Nanobody design against a Deinococcus PqqD family protein

An aspartate on a helix, bringing negative charge to the edge of a hydrophobic patch, is the most distinctive residue at this site. The target is a PqqD family protein from Deinococcus, possibly just one domain of it, and the binder is a 124-residue nanobody. All structures and outcomes here are computed, with each effect coming from a comparison of predicted interfaces and none from measurement.

Target sequence: MNQKYEVNPDVLVTDLDDELALLDPHTSRMYTLNAVGRAIWQALRVGGKREDQLVQVVTQEFDVAASQAQADIRTLLGDLDREGLVRRV

Starting nanobody: QVQLQESGGGLVQTGGSLRLSCKASGRTSNVYNPAWSRQAPGKQREFVASIRWRDGGTYYSGSVKGRFTVSRDNAKETVYLQMNDLKPEDSAVYYCAAATSDINIFSMSDEIYWGRGTQVTVSS

In silico complex, binder last:
Amino acid sequence: MNQKYEVNPDVLVTDLDDELALLDPHTSRMYTLNAVGRAIWQALRVGGKREDQLVQVVTQEFDVAASQAQADIRTLLGDLDREGLVRRV
Amino acid sequence: QVQLQESGGGLVQTGGSLRLSCKASGRTSNVYNPAWSRQAPGKQREFVASIRWRDGGTYYSGSVKGRFTVSRDNAKETVYLQMNDLKPEDSAVYYCAAATSDINIFSMSDEIYWGRGTQVTVSS
Repeated sequence: MNQKYEVNPDVLVTDLDDELALLDPHTSRMYTLNAVGRAIWQALRVGGKREDQLVQVVTQEFDVAASQAQADIRTLLGDLDREGLVRRV
Repeated sequence: QVQLQESGGGLVQTGGSLRLSCKASGRTSNVYNPAWSRQAPGKQREFVASIRWRDGGTYYSGSVKGRFTVSRDNAKETVYLQMNDLKPEDSAVYYCAAATSDINIFSMSDEIYWGRGTQVTVSS
């Protein structure tokens, strides 16, 4: 619960309307985040965030149950961490 | 691969309702996290709603809160957008999209498929 995440600064970012494209220059892998994932990424770019802080960002911008957002954010952070796109701090 | 076909758009009065459909065809076992976005003339495309295929979890833009409902029919491989209490600012081309990866509703995906869009026009 105190775990913070921050974006990997090496990741290159391009806006695609309501989506976000991420490029890892070390692996050449490209990823697309939808509108909700984009909002999470942008919040992380401002500075390190805990999971509960990201839940507040998502529920403020989107109509979604907080428990659903929390589970989904946990999954996304795990996937981003596994791919090296975010760091635990 | 996957093809997406939207239908149900049209002209409607302010306060009216429309139901959009998005039918997936082709290799539909690769269709995850269907979503609706919309684009008005001169504006960027914006997110409207999404539904996770696996469990039906939904997200909506705050701009459509309480007025739109996204739903799915797995047997028909179809996603719907029920739009109620329509306003002139809802006028746009509505696009259906689907990701090829079931990572999560936020979708980290190598590929996203888009439909051709269906026009919704809300008159005053």

Numbering runs sequentially along each chain, not by an antibody scheme. The aspartate is the target's Asp72, which initially forms a salt bridge with the binder's Arg52 and a hydrogen bond with its Tyr59, both in CDR2. The binder's CDR3 lies across helix and strand residues, while its framework meets the target's loops around Asp18 and Asp63. Each variant is made from the running best and compared with it.

F106H scores far below the starting design. The binder's Phe106, in CDR3, sits against the target's Val36, Gly37, Ile40, Asp72 and Leu76, and with histidine there is no reliable pose. A smaller, more polar ring probably suits this largely hydrophobic surface poorly.

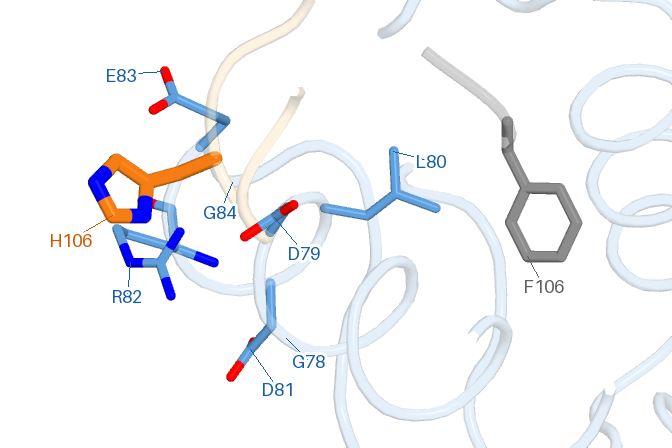
F106H overlaid on the earlier pose near target Asp79, Leu80 and Glu83, with the old side chain gray, the new one orange and target residues blue. Each close-up shows one of several predicted models, with close polar atoms joined by dashes; the text goes by what most predictions agree on, which may be fewer bonds.

With D102F+I103L+S107T, the modelled interaction gets stronger, and this variant becomes the running best. All three swaps are in CDR3. Position 102 has no persistent target contact before or after, Leu103 grazes the target's Leu76 as well as the Asp79 that isoleucine reached, and Thr107 stays lightly against the target's Thr32 and Leu33. These faint contacts neither explain the gain nor single out a swap.

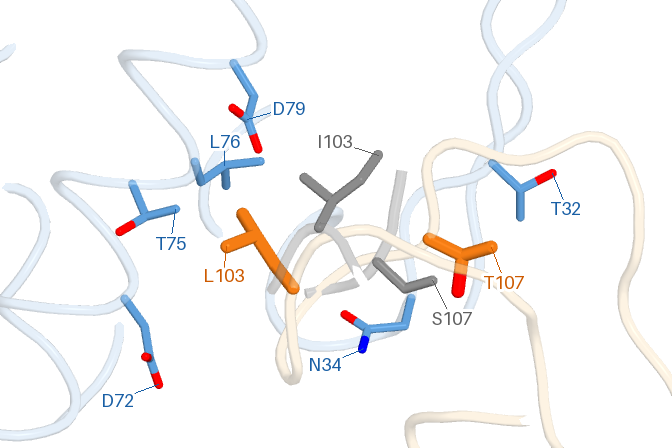
I103L and S107T, with target Thr32, Asn34, Leu76 and Asp79.

T107A scores below the running best. Like threonine, alanine only brushes the target's Thr32 and Leu33, and it also comes near Leu76. The contacts say little, though threonine's branched side chain may help hold the loop's shape.

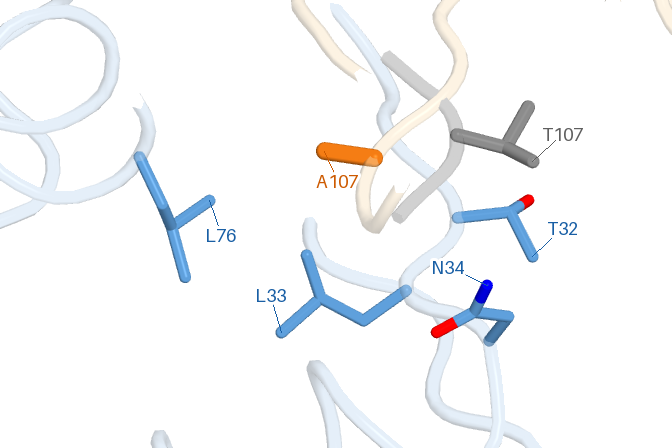
T107A beside target Thr32, Leu33, Asn34 and Leu76.

R52S+T58A+I112E leaves the modelled interaction about where it was, and is not kept. In CDR2, Ser52 gives up the salt bridge to the target's Asp72, and Ala58 loses a backbone hydrogen bond with its Gln68. In CDR3, Glu112 trades contact with the target's Thr32 for a place near the like-charged Glu19. Meanwhile the binder's Leu103 gains contact with the target's Leu85, which may offset these changes. The salt bridge seems dispensable, at least in this combination.

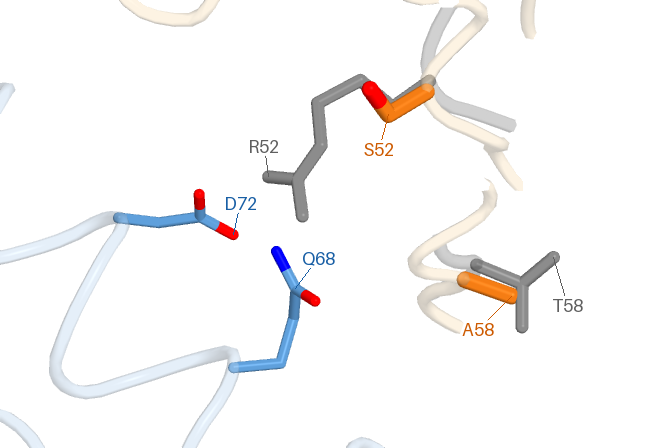
T58A and R52S, with target Gln68 and Asp72.

The reversal F102D weakens the modelled interaction. Neither side chain makes a lasting target contact, so the cause is uncertain, but aspartate may alter the loop or be repelled by this acidic face of the target. Phe102 thus appears to account for some of the earlier gain.

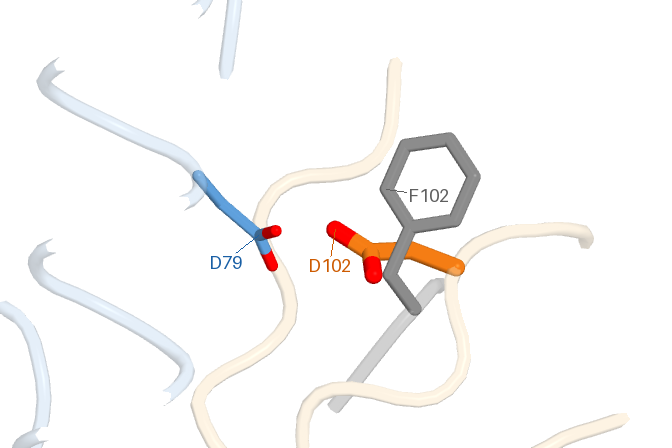
F102D, with target Asp79.

Y59K+F102L+I105P falls far below the running best, with no dependable pose. The binder loses Tyr59, which lies against the target's Val36, Val64 and Gln68 and hydrogen-bonds to Asp72. Leucine replaces the ring at 102, and proline, which lacks an amide hydrogen and restricts the backbone, replaces an Ile105 whose backbone hydrogen-bonds to the target's Asn34. Any of these could contribute.

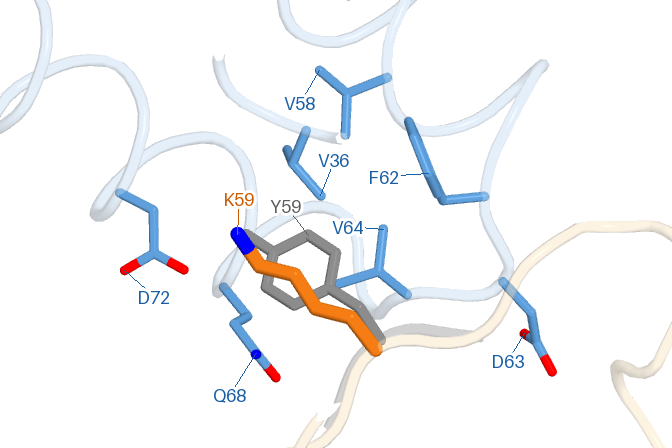
Y59K overlaid on the earlier pose, among target Val36, Phe62, Val64, Gln68 and Asp72.

Y59D alone also makes the modelled interaction much weaker, and the binder finds no settled placement. Aspartate is too short to cover the target's valines as tyrosine does, and it would put negative charge near Asp72. This isolates position 59 as important to the predicted interface.

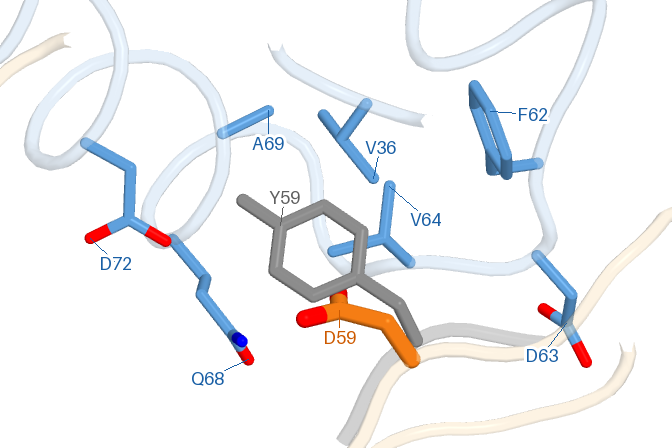
Y59D overlaid on the earlier pose, with target Val36, Val64, Gln68 and Asp72.

Y59G+F102L+F106Q scores far lower than the running best and yields no trustworthy pose. Glycine removes the side chain at 59 altogether, leucine again replaces Phe102, and polar glutamine replaces Phe106, which in the running best rests on the target's Leu76. Losing Tyr59 might be enough, but the effects cannot be separated.

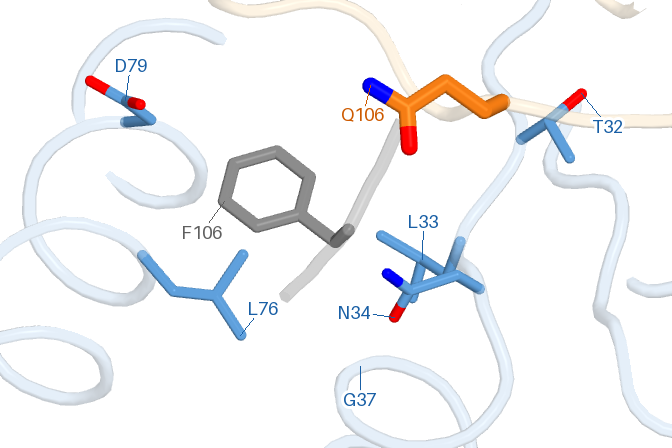
F106Q overlaid on the earlier pose, near target Leu33, Asn34, Gly37 and Leu76.

For G57N, the modelled interaction is weaker. The binder's Gly57, in CDR2, only skims the target's Gln68, whereas asparagine presses against it. More contact does not help here, perhaps because the loop needs glycine's flexibility or small size.

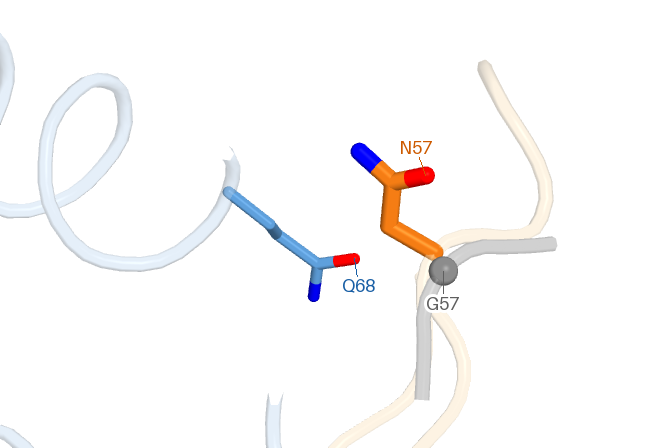
G57N next to target Gln68.

Y59W scores about level with the running best, so tyrosine stays. Tryptophan keeps the hydrogen bond to the target's Asp72 and the contacts with Val36 and Val64, and it reaches Val58, Phe62 and Ala69 in place of Gln68. The position seems to need an aromatic ring carrying a hydrogen-bond donor, with no evident benefit from extra bulk.

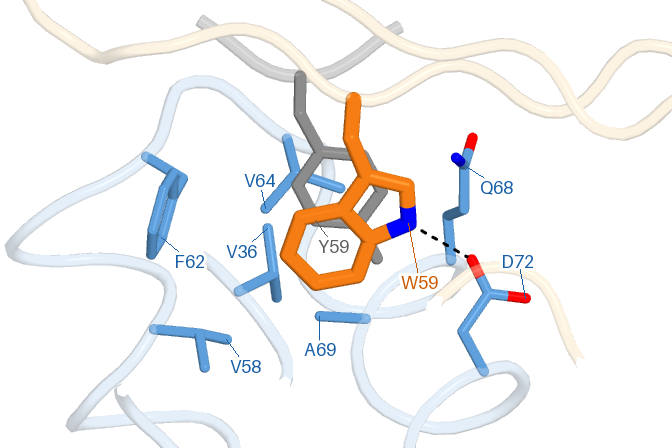
Y59W among target Val36, Val58, Phe62, Val64, Ala69 and Asp72.

G57N+L103R+S109R weakens the modelled interaction greatly, leaving no credible pose. Before the swaps, the binder's Leu103 lightly touches the target's Leu76 and Asp79, and its Ser109 has no regular contact. G57N alone costs less, so the CDR3 arginines probably add to the loss, despite the target's many acidic residues.

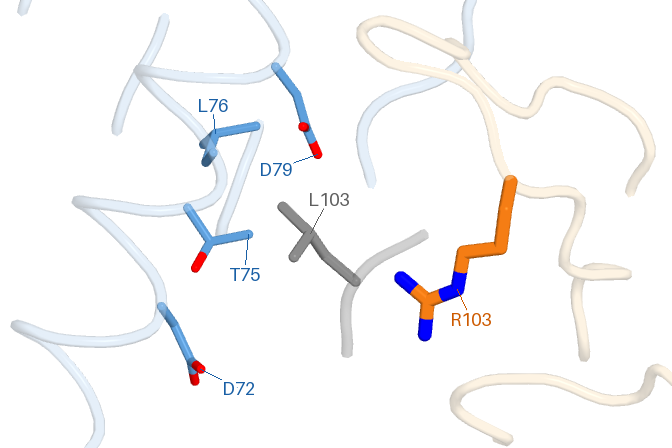
L103R overlaid on the earlier pose, with target Asp72, Thr75, Leu76 and Asp79.

N104F scores above the running best and replaces it. The binder's Asn104 began with a hydrogen bond to the target's Asp79, but by this stage has no stable contact. Phenylalanine nestles among the target's Tyr31, Leu33, Leu76, Leu80 and Leu85, also touching Asp79 and Glu83. Burying a ring in this hydrophobic groove between strand and helix is the likely source of the gain.

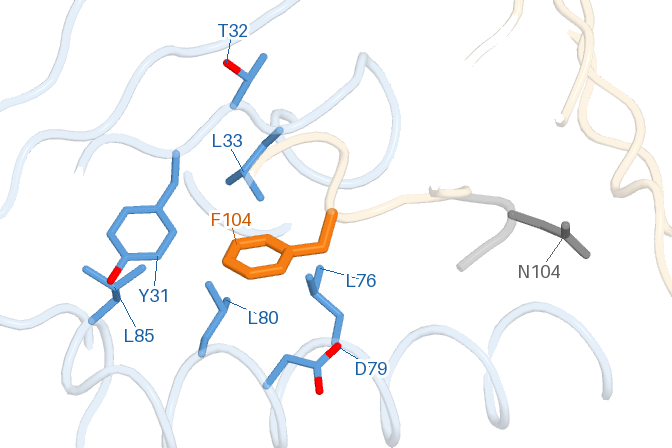
N104F, with the old binder overlaid on the new pose, among target Tyr31, Leu33, Leu76, Leu80 and Leu85.

With T58E+Y59S+F102Y, the modelled interaction becomes far weaker and the pose is unresolved. Glutamate replaces a threonine lying close to the target's Asp63, risking repulsion. Serine cannot supply Tyr59's ring contacts, and tyrosine adds a hydroxyl at 102, where the backbone now hydrogen-bonds to the target's Asn34. The result fits the other losses of an aromatic residue at 59, without isolating that cause.

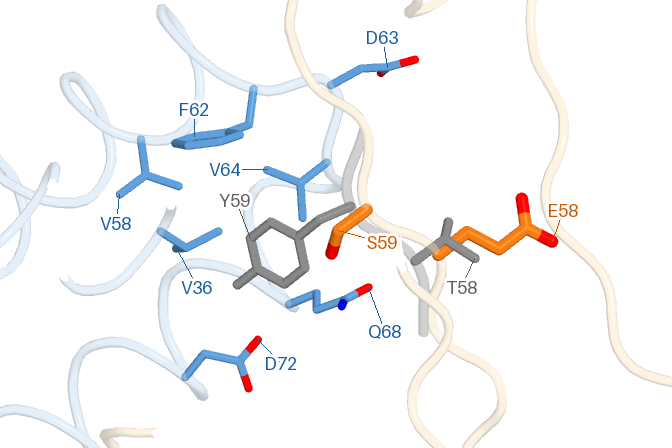
Y59S and T58E overlaid on the earlier pose, with target Val36, Asp63, Val64, Gln68 and Asp72.

N33I scores far below the running best. This binder position, in CDR1, has no sustained target contact with either residue, so direct contacts do not explain the drop. The binder's Phe104 newly touches the target's Ile40, hinting that Asn33 influences how CDR3 sits.

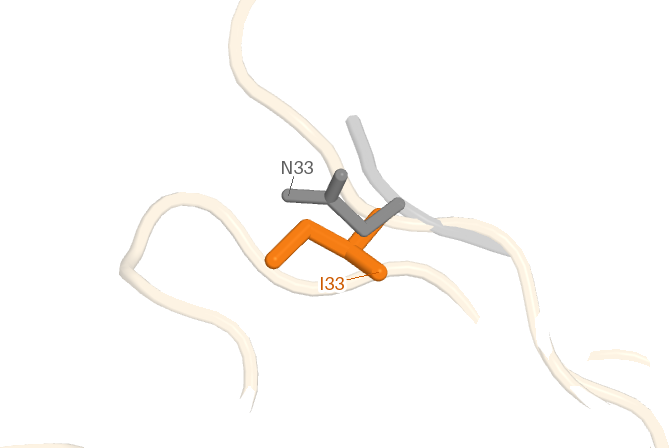
N33I, with no target residue close enough to be drawn.

I112R strengthens the modelled interaction and is carried forward. The binder's Ile112 no longer has a consistent target contact, while arginine reaches a salt bridge with Glu19 on a target strand. Charge pairing plausibly explains the gain, although glutamate here was tolerated in an earlier combination.

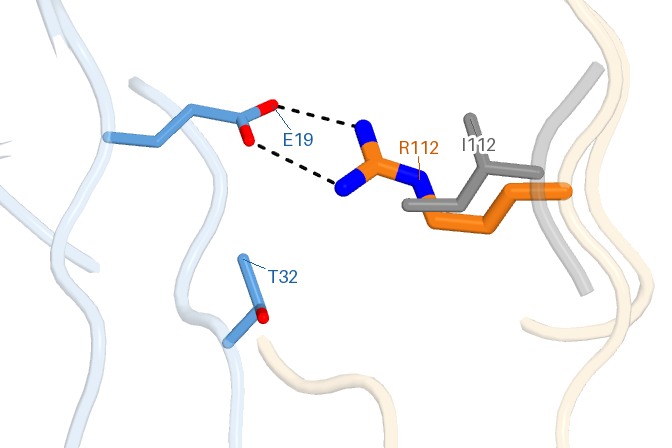
I112R, with target Glu19 and Thr32.

D55T+F106A+E111S scores below the running best. Binder positions 55 and 111 stay out of steady contact. Phe106 now lies against the target's Thr32, paired backbone to backbone, whereas Ala106 pairs with Met30, suggesting that the loop slips along the strand. The binder's framework gains hydrogen bonds to the target's Leu16 and Asp18, but those to Gln68 and Glu61 disappear, as does Phe104's contact with Leu76. No single swap can be blamed.

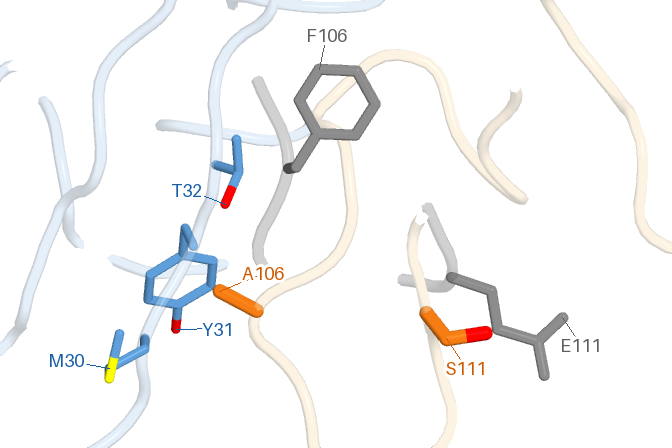
F106A and E111S, with the old binder overlaid on the new pose, beside target Met30, Tyr31 and Thr32.

The best design overall carries D102F+I103L+N104F+S107T+I112R. It scores far above the start, and its interface is predicted with confidence.

Final nanobody: QVQLQESGGGLVQTGGSLRLSCKASGRTSNVYNPAWSRQAPGKQREFVASIRWRDGGTYYSGSVKGRFTVSRDNAKETVYLQMNDLKPEDSAVYYCAAATSFLFIFTMSDERYWGRGTQVTVSS

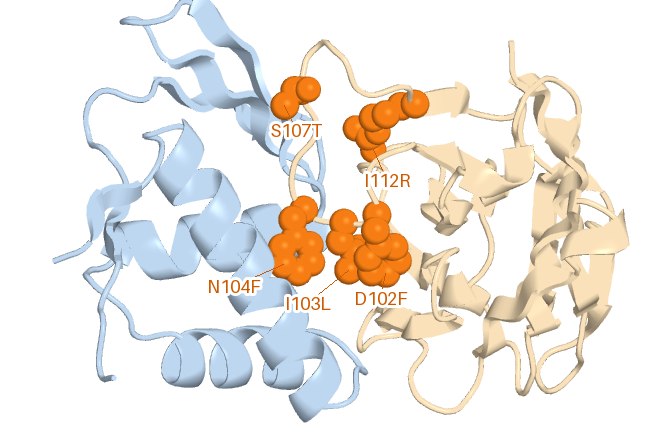
The final complex, with the target pale blue, the binder pale orange and side chains that differ from the start as orange spheres.

The predictions favor an aromatic hydrogen-bond donor, tyrosine or tryptophan, at binder position 59, covering the target's Val36 and Val64 and reaching Asp72. They also favor hydrophobic CDR3 side chains, though the loop's placement shifts between models. In the final one, Phe104 occupies the patch at the target's Val36, Gly37, Ile40 and Leu76 that Phe106 first held, Ile105 meets the target's Tyr31 and Leu33, and Phe106 pairs with its strand at Thr32. Arginine suits binder position 112, opposite the target's Glu19, and the binder's unchanged Arg45 and Phe47 hold the region around the target's Asp17 and Asp18.

The predictions also favor keeping the binder's Asn33, Gly57, Phe102 and Thr107, despite their modest or absent contacts. They argue against non-aromatic residues at 59, small or polar replacements for Phe106, and positive charge added to CDR3 without a well-placed acidic partner.